# Fitting a minibinder to a bacterial hemerythrin-like protein

A tyrosine sits on a helix of our target, a bacterial hemerythrin-like domain-containing protein, offering its broad aromatic ring to a binding partner. The surrounding surface mixes hydrophobic, small polar and charged side chains.

Target sequence: MTVITFDDNLITGNKTIDEQHKELIDRIQQFVSACESEDARVKAIKMLDYLDEYTEFHFKEEEKLQKDVGYPGLEEHIKKHEEFRHTVKVLYDYLDENEGPDEKFMEQVKINVIDWLFGHIKTFDRSVAEYINIYDNPDRL

The starting design is an 86-residue helical minibinder: MSEEEKLEIEISEKEVMLGRMMAMLYVLIVKIKPSKELDEKIKEARELIDLMDNFLEDGGKTISFDEIKEKFEEFKESYKKFMRNN

The predicted pose of the binder on its target:
């Protein structure tokens, strides 16, 4: 059973961002658990819907935050979010075209969902959180 | 700890440091008022951010973390010197 742990390097220091990241990671864990379960195809599709719903909410909230604070990297962040939307579409297509999640599918989930998200949080989302903190406390420069 | 786990920790720490550097560059971009001379500083900052994105995409195959950090420190010194003279 694959267990996804929330490590300290995923904490950005912005409470709203961190709370949403914790929910997102929890939904990824539920998706992975569904992929490893009995009747995995049906359960994986349901959990992918559940994950996708929250990622759309999170992306909209994050882009709104970036717009509200004047974060100059908003355009790049939107492009990263479009990359993830493409990944989700590829996963749906795979589940529609195959009998269920297999080892190849799970490798793609690890690379394009889990590893991608952790890198995104640690760098791009951290940049937003740190930008807000520095802007409010300019002496930190 | 395995060598693989050690490498993962090192990469994770570099990712965090890049995020902090990226934030600092974006703050400097916002603080620089448009002028022809300052437009070049903004361009330099954005190019450095692009290098950070490249590092994250290919794991340092095209540019290393150390190269990015050196360019970041050079940029900070250049910015401070420019701001003292203006």
């Amino acid at each position: 059973m694959t267990v996804i742990t929330f490590d300290d390097n995923l904490i950005t220091g912005n409470k709203t961002i961190d709370e949403q990241h914790k929910e997102l990671i929890d939904r990824i864990q539920q998706f992975v658990s569904a992929c490893e379960s009995e009747d995995a195809r049906v359960k994986a599709i349901k959990m992918l819907d559940y994950l996708d719903e929250y990622t759309e909410f999170h992306f909209k909230e994050e882009e709104k935050l970036q717009k509200d604070v004047g974060y100059p990297g908003l355009e790049e962040h939107i492009k990263k979010h479009e990359e993830f939307r493409h990944t989700v579409k590829v996963l749906y297509d795979y589940l529609d075209e195959n009998e269920g999640p297999d080892e190849k599918f799970m490798e793609q989930v690890k690379i394009n969902v889990i590893d991608w998200l952790f890198g995104h949080i640690k760098t791009f989302d951290r940049s937003v959180a740190e930008y807000i903190n520095i802007y409010d406390n300019p002496d930190r420069l | 700890m395995s060598e693989e786990e050690k490498l993962e920790i090192e990469i994770s720490e570099k990712e965090v440091m890049l995020g902090r550097m990226m934030a600092m560059l974006y703050v400097l971009i916002v603080k620089i008022k448009p002028s022809k001379e300052l437009d070049e500083k903004i361009k330099e900052a954005r190019e450095l951010i692009d290098l950070m994105d490249n590092f994250l995409e290919d794991g340092g195959k095209t540019i290393s973390f150390d190269e990015i950090k050196e360019k970041f420190e050079e940029f900070k010194e250049s910015y401070k010197k420019f701001m003292r003279n203006n």

That tyrosine is target Y131, and A23, Y26, V27 and V30 on the binder's first helix gather around it. A script chooses the mutations, and each variant is compared with the best design so far, called the reference. All structures and outcomes here are computed predictions, not laboratory measurements.

## 1. M22L+Y26L+K76F

With M22L+Y26L+K76F, predicted affinity decreases sharply. In the reference, binder M22 rests against target F124 and S127, while binder Y26 spans target Y71, P72, G73 and Y131. Binder K76, on helix 3, has no lasting contact.

The variant cannot be placed reliably on the target. Leucine may be a poor substitute for the wide tyrosine ring, but the three effects cannot be separated. The starting design remains the reference.

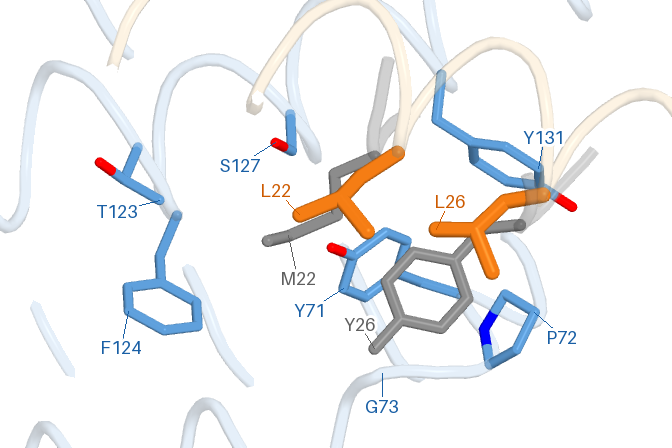
Y26L and M22L near target Y71, P72, F124 and Y131, with old side chains in gray, new ones in orange and target residues in blue. Throughout, dashed lines are the polar contacts of just the one model drawn; the discussion ignores those that don't recur across predictions.

## 2. E15Q+D53V

E15Q+D53V makes the modelled interaction stronger. On helix 2, binder D53 formed a salt bridge with target K80 but sat near the like charge of target E76. Valine gives up the bridge, keeps the contact with target F124 and leans on E76. On helix 1, Q15 lies against target T123, replacing the glutamate's backbone hydrogen bond there and its contact with target K122.

Relief of charge repulsion is a plausible reason, although binder E57 now approaches target E76 and neither mutation is tested alone. Both are carried forward.

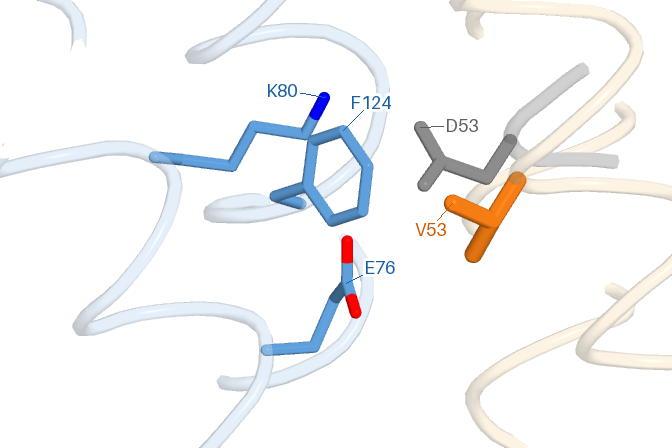
D53V beside target E76, K80 and F124.

## 3. S12T+Q15Y+R20D

The modelled interaction gets much weaker with S12T+Q15Y+R20D. Along helix 1 of the reference, S12 hydrogen-bonds to target N9 and K122, Q15 touches target T123, and R20 forms a salt bridge with target E130.

No trustworthy arrangement emerges for the variant, and it is dropped. Aspartate would face E130 with a like charge, which could contribute, as could the bulky new tyrosine.

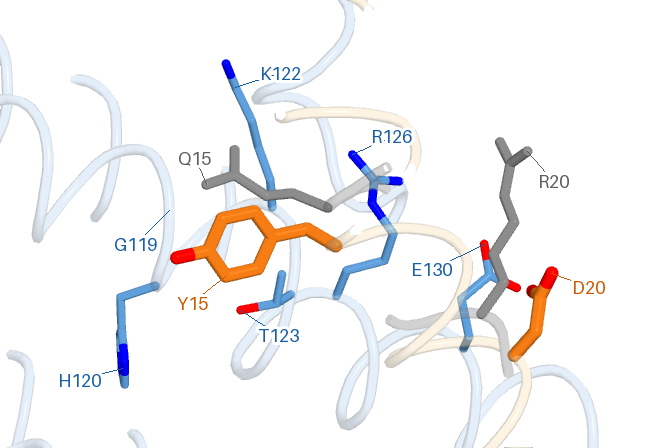
Q15Y and R20D overlaid on the reference pose, near target K122, T123, R126 and E130.

## 4. M22F+V53Q

M22F+V53Q leaves predicted affinity about the same. Binder residue 22 trades target F124 for T123, and residue 53 keeps target E76 but loses F124. The salt bridge from binder E57 to target K80 also disappears.

A large hydrophobic residue at 22 and a neutral polar one at 53 seem acceptable, at least together. The reference keeps M22 and V53.

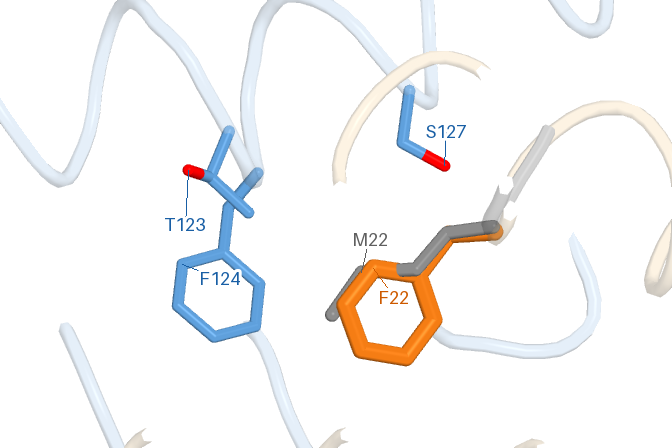
M22F with target T123, F124 and S127.

## 5. Q15L+G19Q

Q15L+G19Q brings a large decrease in predicted affinity. Binder Q15 contacts target T123, while G19, a helical turn away, just grazes target K122, T123, R126 and S127.

The variant has no dependable binding geometry and is set aside. Glycine's lack of a side chain may let the helices approach closely, leaving little room for glutamine, though Q15L could also matter.

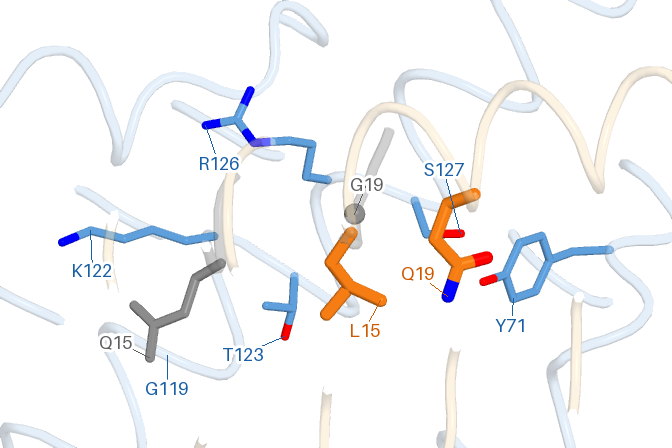
G19Q and Q15L on the reference pose, beside target K122, T123, R126 and S127.

## 6. Q15I+R20T

Predicted affinity falls steeply for Q15I+R20T. Threonine cannot reproduce binder R20's salt bridge to target E130, and isoleucine removes a polar group beside target T123. Both also branch close to the backbone, which helices tend to disfavor.

Any of these could be responsible, since the variant's placement is too uncertain to show new contacts. The reference stands.

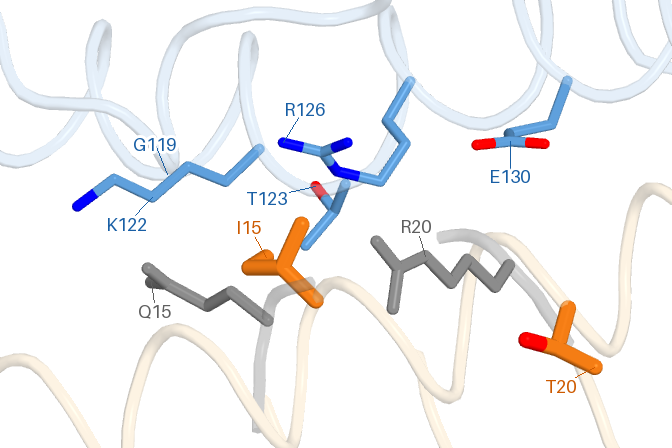
R20T and Q15I superimposed on the reference pose, with target K122, T123, R126 and E130.

## 7. K76M

With K76M, predicted affinity increases. Neither lysine nor methionine at this helix 3 position holds a steady contact with the target. Elsewhere, binder Q15 gains a contact with target K122, and binder M22 with target T123.

The benefit is presumably indirect, perhaps through the binder's own packing. M76 joins the reference.

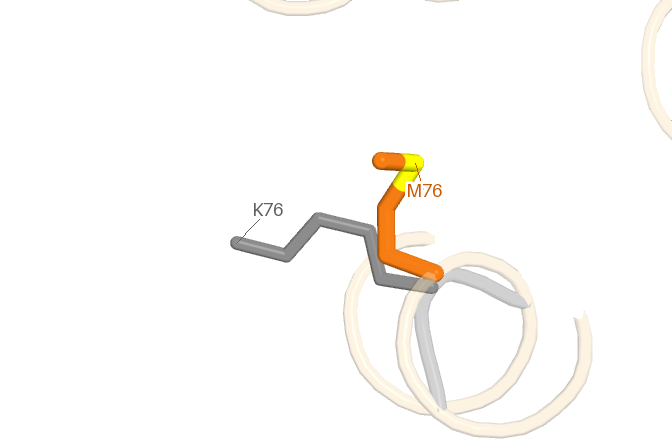
K76M, with no target residue near enough to draw.

## 8. S12N+V27W

S12N+V27W greatly weakens the modelled interaction. Binder V27 nestles against target Y131, I134 and L141. Tryptophan keeps these partners and reaches target Y135 and P138, but binder K31 stops resting on Y135. Earlier in helix 1, N12 retains the hydrogen bond to target K122 and loses the one to target N9, which also parts from binder V16.

The wider reach evidently does not make up for whatever the pair disturbs, possibly the hold on N9. Neither mutation is kept.

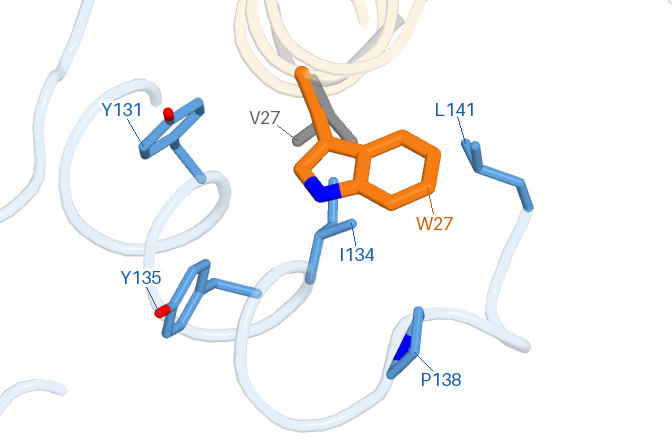
V27W among target Y131, I134, Y135, P138 and L141.

## 9. Q15L+Y26L+V53E

For Q15L+Y26L+V53E, the modelled interaction is far weaker. The mutations replace the glutamine beside target K122 and T123, remove the ring lying across target Y71, P72, G73 and Y131, and return a negative charge near target E76.

No convincing complex results, and the reference is unchanged. Lost aromatic packing and renewed repulsion are both reasonable suspects.

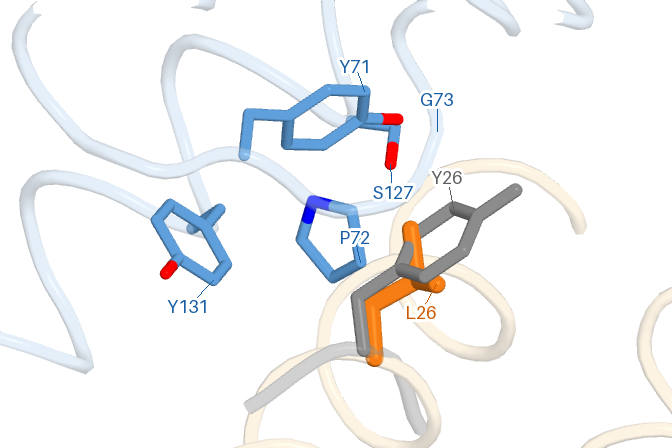
Y26L laid over the reference pose, near target Y71, P72, G73 and Y131.

## 10. K14Q+K41L+T62V

The modelled interaction gets stronger with K14Q+K41L+T62V. These binder positions lie in helix 1, helix 2 and a loop, respectively, and none consistently touches the target before or after.

Elsewhere, binder S12 adds a hydrogen bond to target D7. At target T123, binder L18 gains a contact, Q15 swaps packing for a backbone hydrogen bond, and M22 loses its contact. Binder L28 also leaves target L141. Helix 1 may be seated a little differently, but no single mutation can take the credit. All three enter the reference.

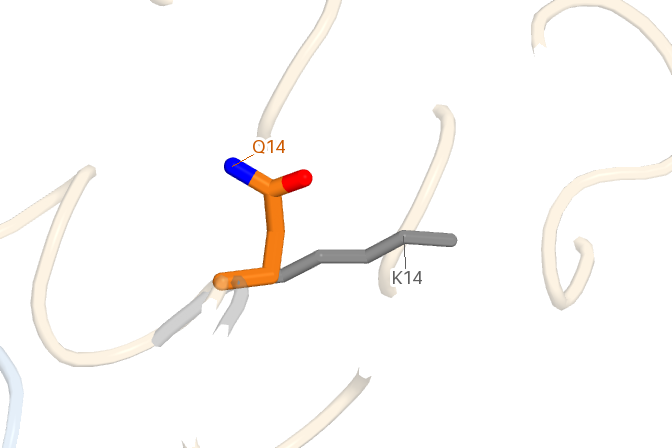
K14Q, with no target residue close enough to show.

## 11. S12W+A23N+Y26H

S12W+A23N+Y26H decreases predicted affinity by a wide margin. In the reference, S12 hydrogen-bonds to target D7, N9 and K122, A23 tucks against target S127, E130 and Y131, and Y26 covers the patch around target P72.

The variant finds no reliable fit and is discarded. Enlarging two small residues may crowd the interface, while histidine offers less surface than tyrosine.

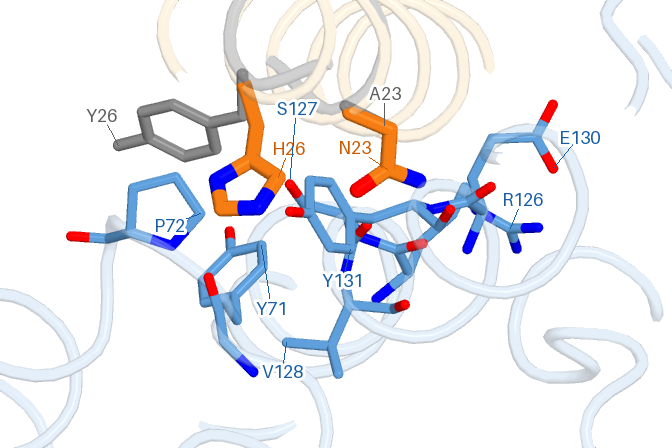
Y26H and A23N on the reference pose, with target Y71, P72, S127, E130 and Y131.

## 12. L18V+M22L+V27F

With L18V+M22L+V27F, the modelled interaction becomes much weaker. Binder residue 18 loses target T123, and residue 22 loses target F124 and only brushes S127. F27 still meets target Y131 and I134 but exchanges Y135 for L141.

The whole binder shifts, and its S12 loses the hydrogen bonds to target D7 and N9. Shortening two side chains while enlarging another may unseat helix 1. These mutations are left behind.

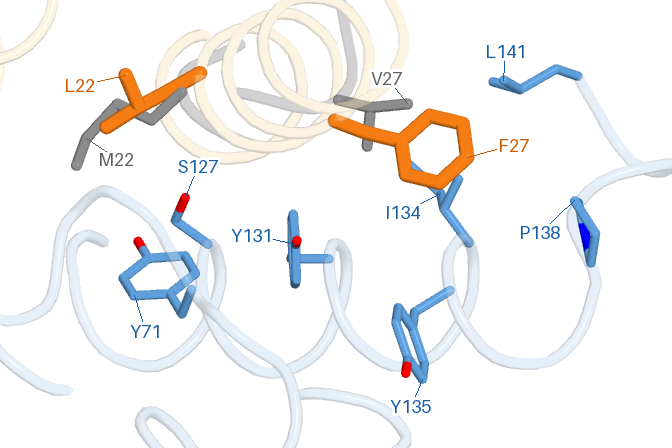
V27F and M22L near target S127, Y131, I134, Y135 and L141.

## 13. G19E

Predicted affinity decreases sharply with G19E. The binder's glycine skims target T123 and S127, and with glutamate in its place no well-defined complex is predicted.

This single mutation supports the reading of variant 5: a long side chain, charged or neutral, probably does not fit between the helices. G19 stays.

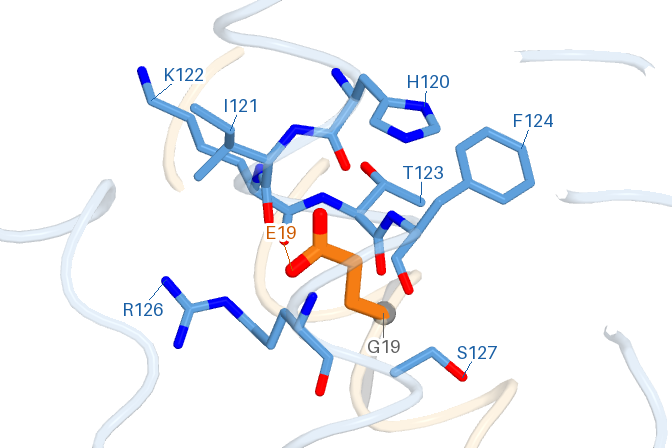
G19E overlaid on the reference pose, beside target K122, T123, R126 and S127.

## 14. A23K

A23K makes the modelled interaction far weaker. Binder A23 sits against target S127, E130 and Y131, with a backbone hydrogen bond to S127.

Lysine might in principle pair with E130, but the variant cannot be positioned with confidence. The space probably suits only a small residue, consistent with the variant containing A23N. The reference keeps alanine.

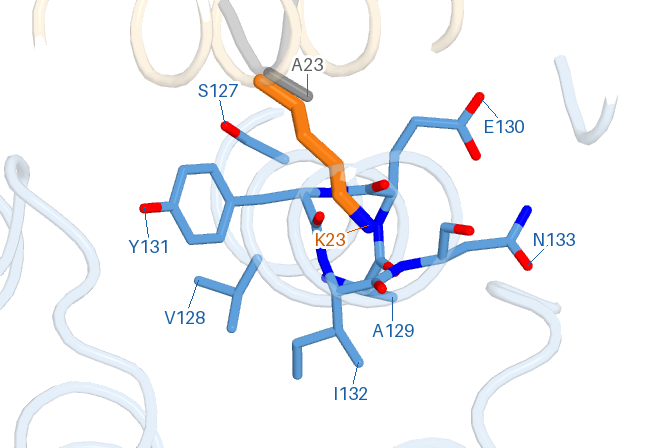
A23K placed on the reference pose, near target S127, E130 and Y131.

## 15. L18K

A large drop in predicted affinity follows L18K. Binder L18, on helix 1, lies against target T123, while the lysine variant has no settled placement.

A charge may be costly where leucine provided nonpolar packing, though this modest contact hardly explains the size of the effect. L18 is retained.

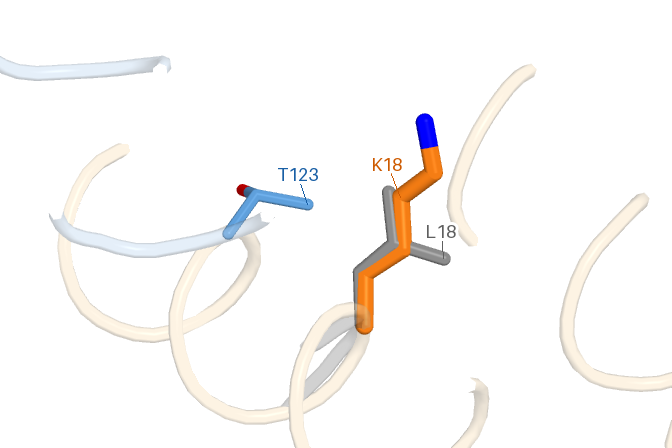
L18K on the reference pose, next to target T123.

## 16. V16Y+V30T+K80V

V16Y+V30T+K80V weakens the modelled interaction severely. On helix 1, binder V16 contacts target N9 and R126, and binder V30 contacts target P72 and Y135. The binder's K80 reaches target L141 from helix 3.

The variant's contacts cannot be read reliably, and it is not kept. Crowding by tyrosine, threonine's added polarity and valine's shorter reach are all possible causes.

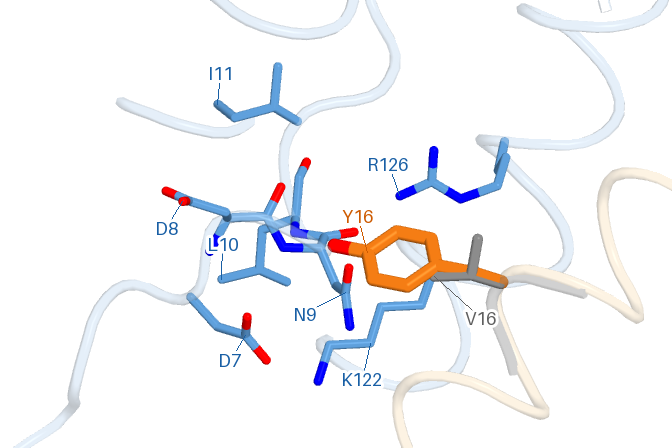
V16Y superimposed on the reference pose, near target D7, N9, K122 and R126.

## The resulting design

The best design is variant 10, which carries K14Q+E15Q+K41L+D53V+T62V+K76M relative to the start. Its predicted affinity is far higher, and its interface is modelled with confidence.

Final sequence: MSEEEKLEIEISEQQVMLGRMMAMLYVLIVKIKPSKELDELIKEARELIDLMVNFLEDGGKVISFDEIKEKFEEFMESYKKFMRNN

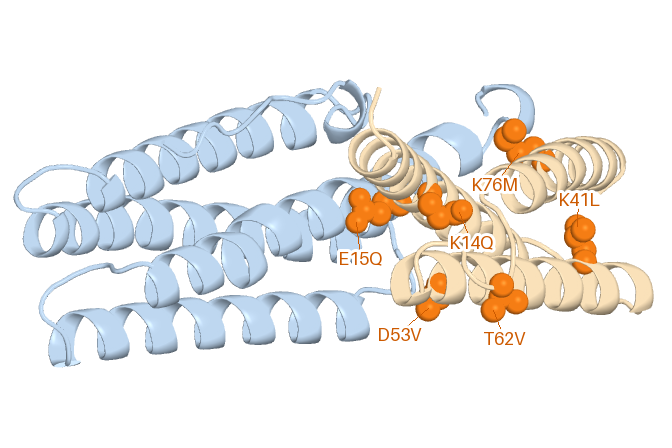
The final complex, with the target in pale blue, the binder in pale orange and side chains that differ from the start as orange spheres.

## What this target wants

The predictions favor a binder helix with small residues, G19 and A23, where it passes target S127. Around them they favor hydrophobic packing: L18 on target T123, M22 on target F124, an aromatic Y26 across target P72 and Y131, and compact V27 and V30 near target Y135. Single mutations support the preferences at 18, 19 and 23, while the others rest on combined changes.

Polar contacts flank this core. Binder S12 hydrogen-bonds to target D7, N9 and K122, and binder R20 and K31 pair with target E130 and D136, respectively. In the final model, helix 3 also covers target P138 and L141 using Y79, K80 and M83, and its R84 pairs with target D139.

The predictions argue against long side chains at binder positions 19 and 23 and lysine at 18. More tentatively, they disfavor large rings at 27, an acid at 53, and replacing S12, R20 or Y26. The gains come from leaving the core intact while neutralizing acids at its edge and changing residues that make no steady contact with the target.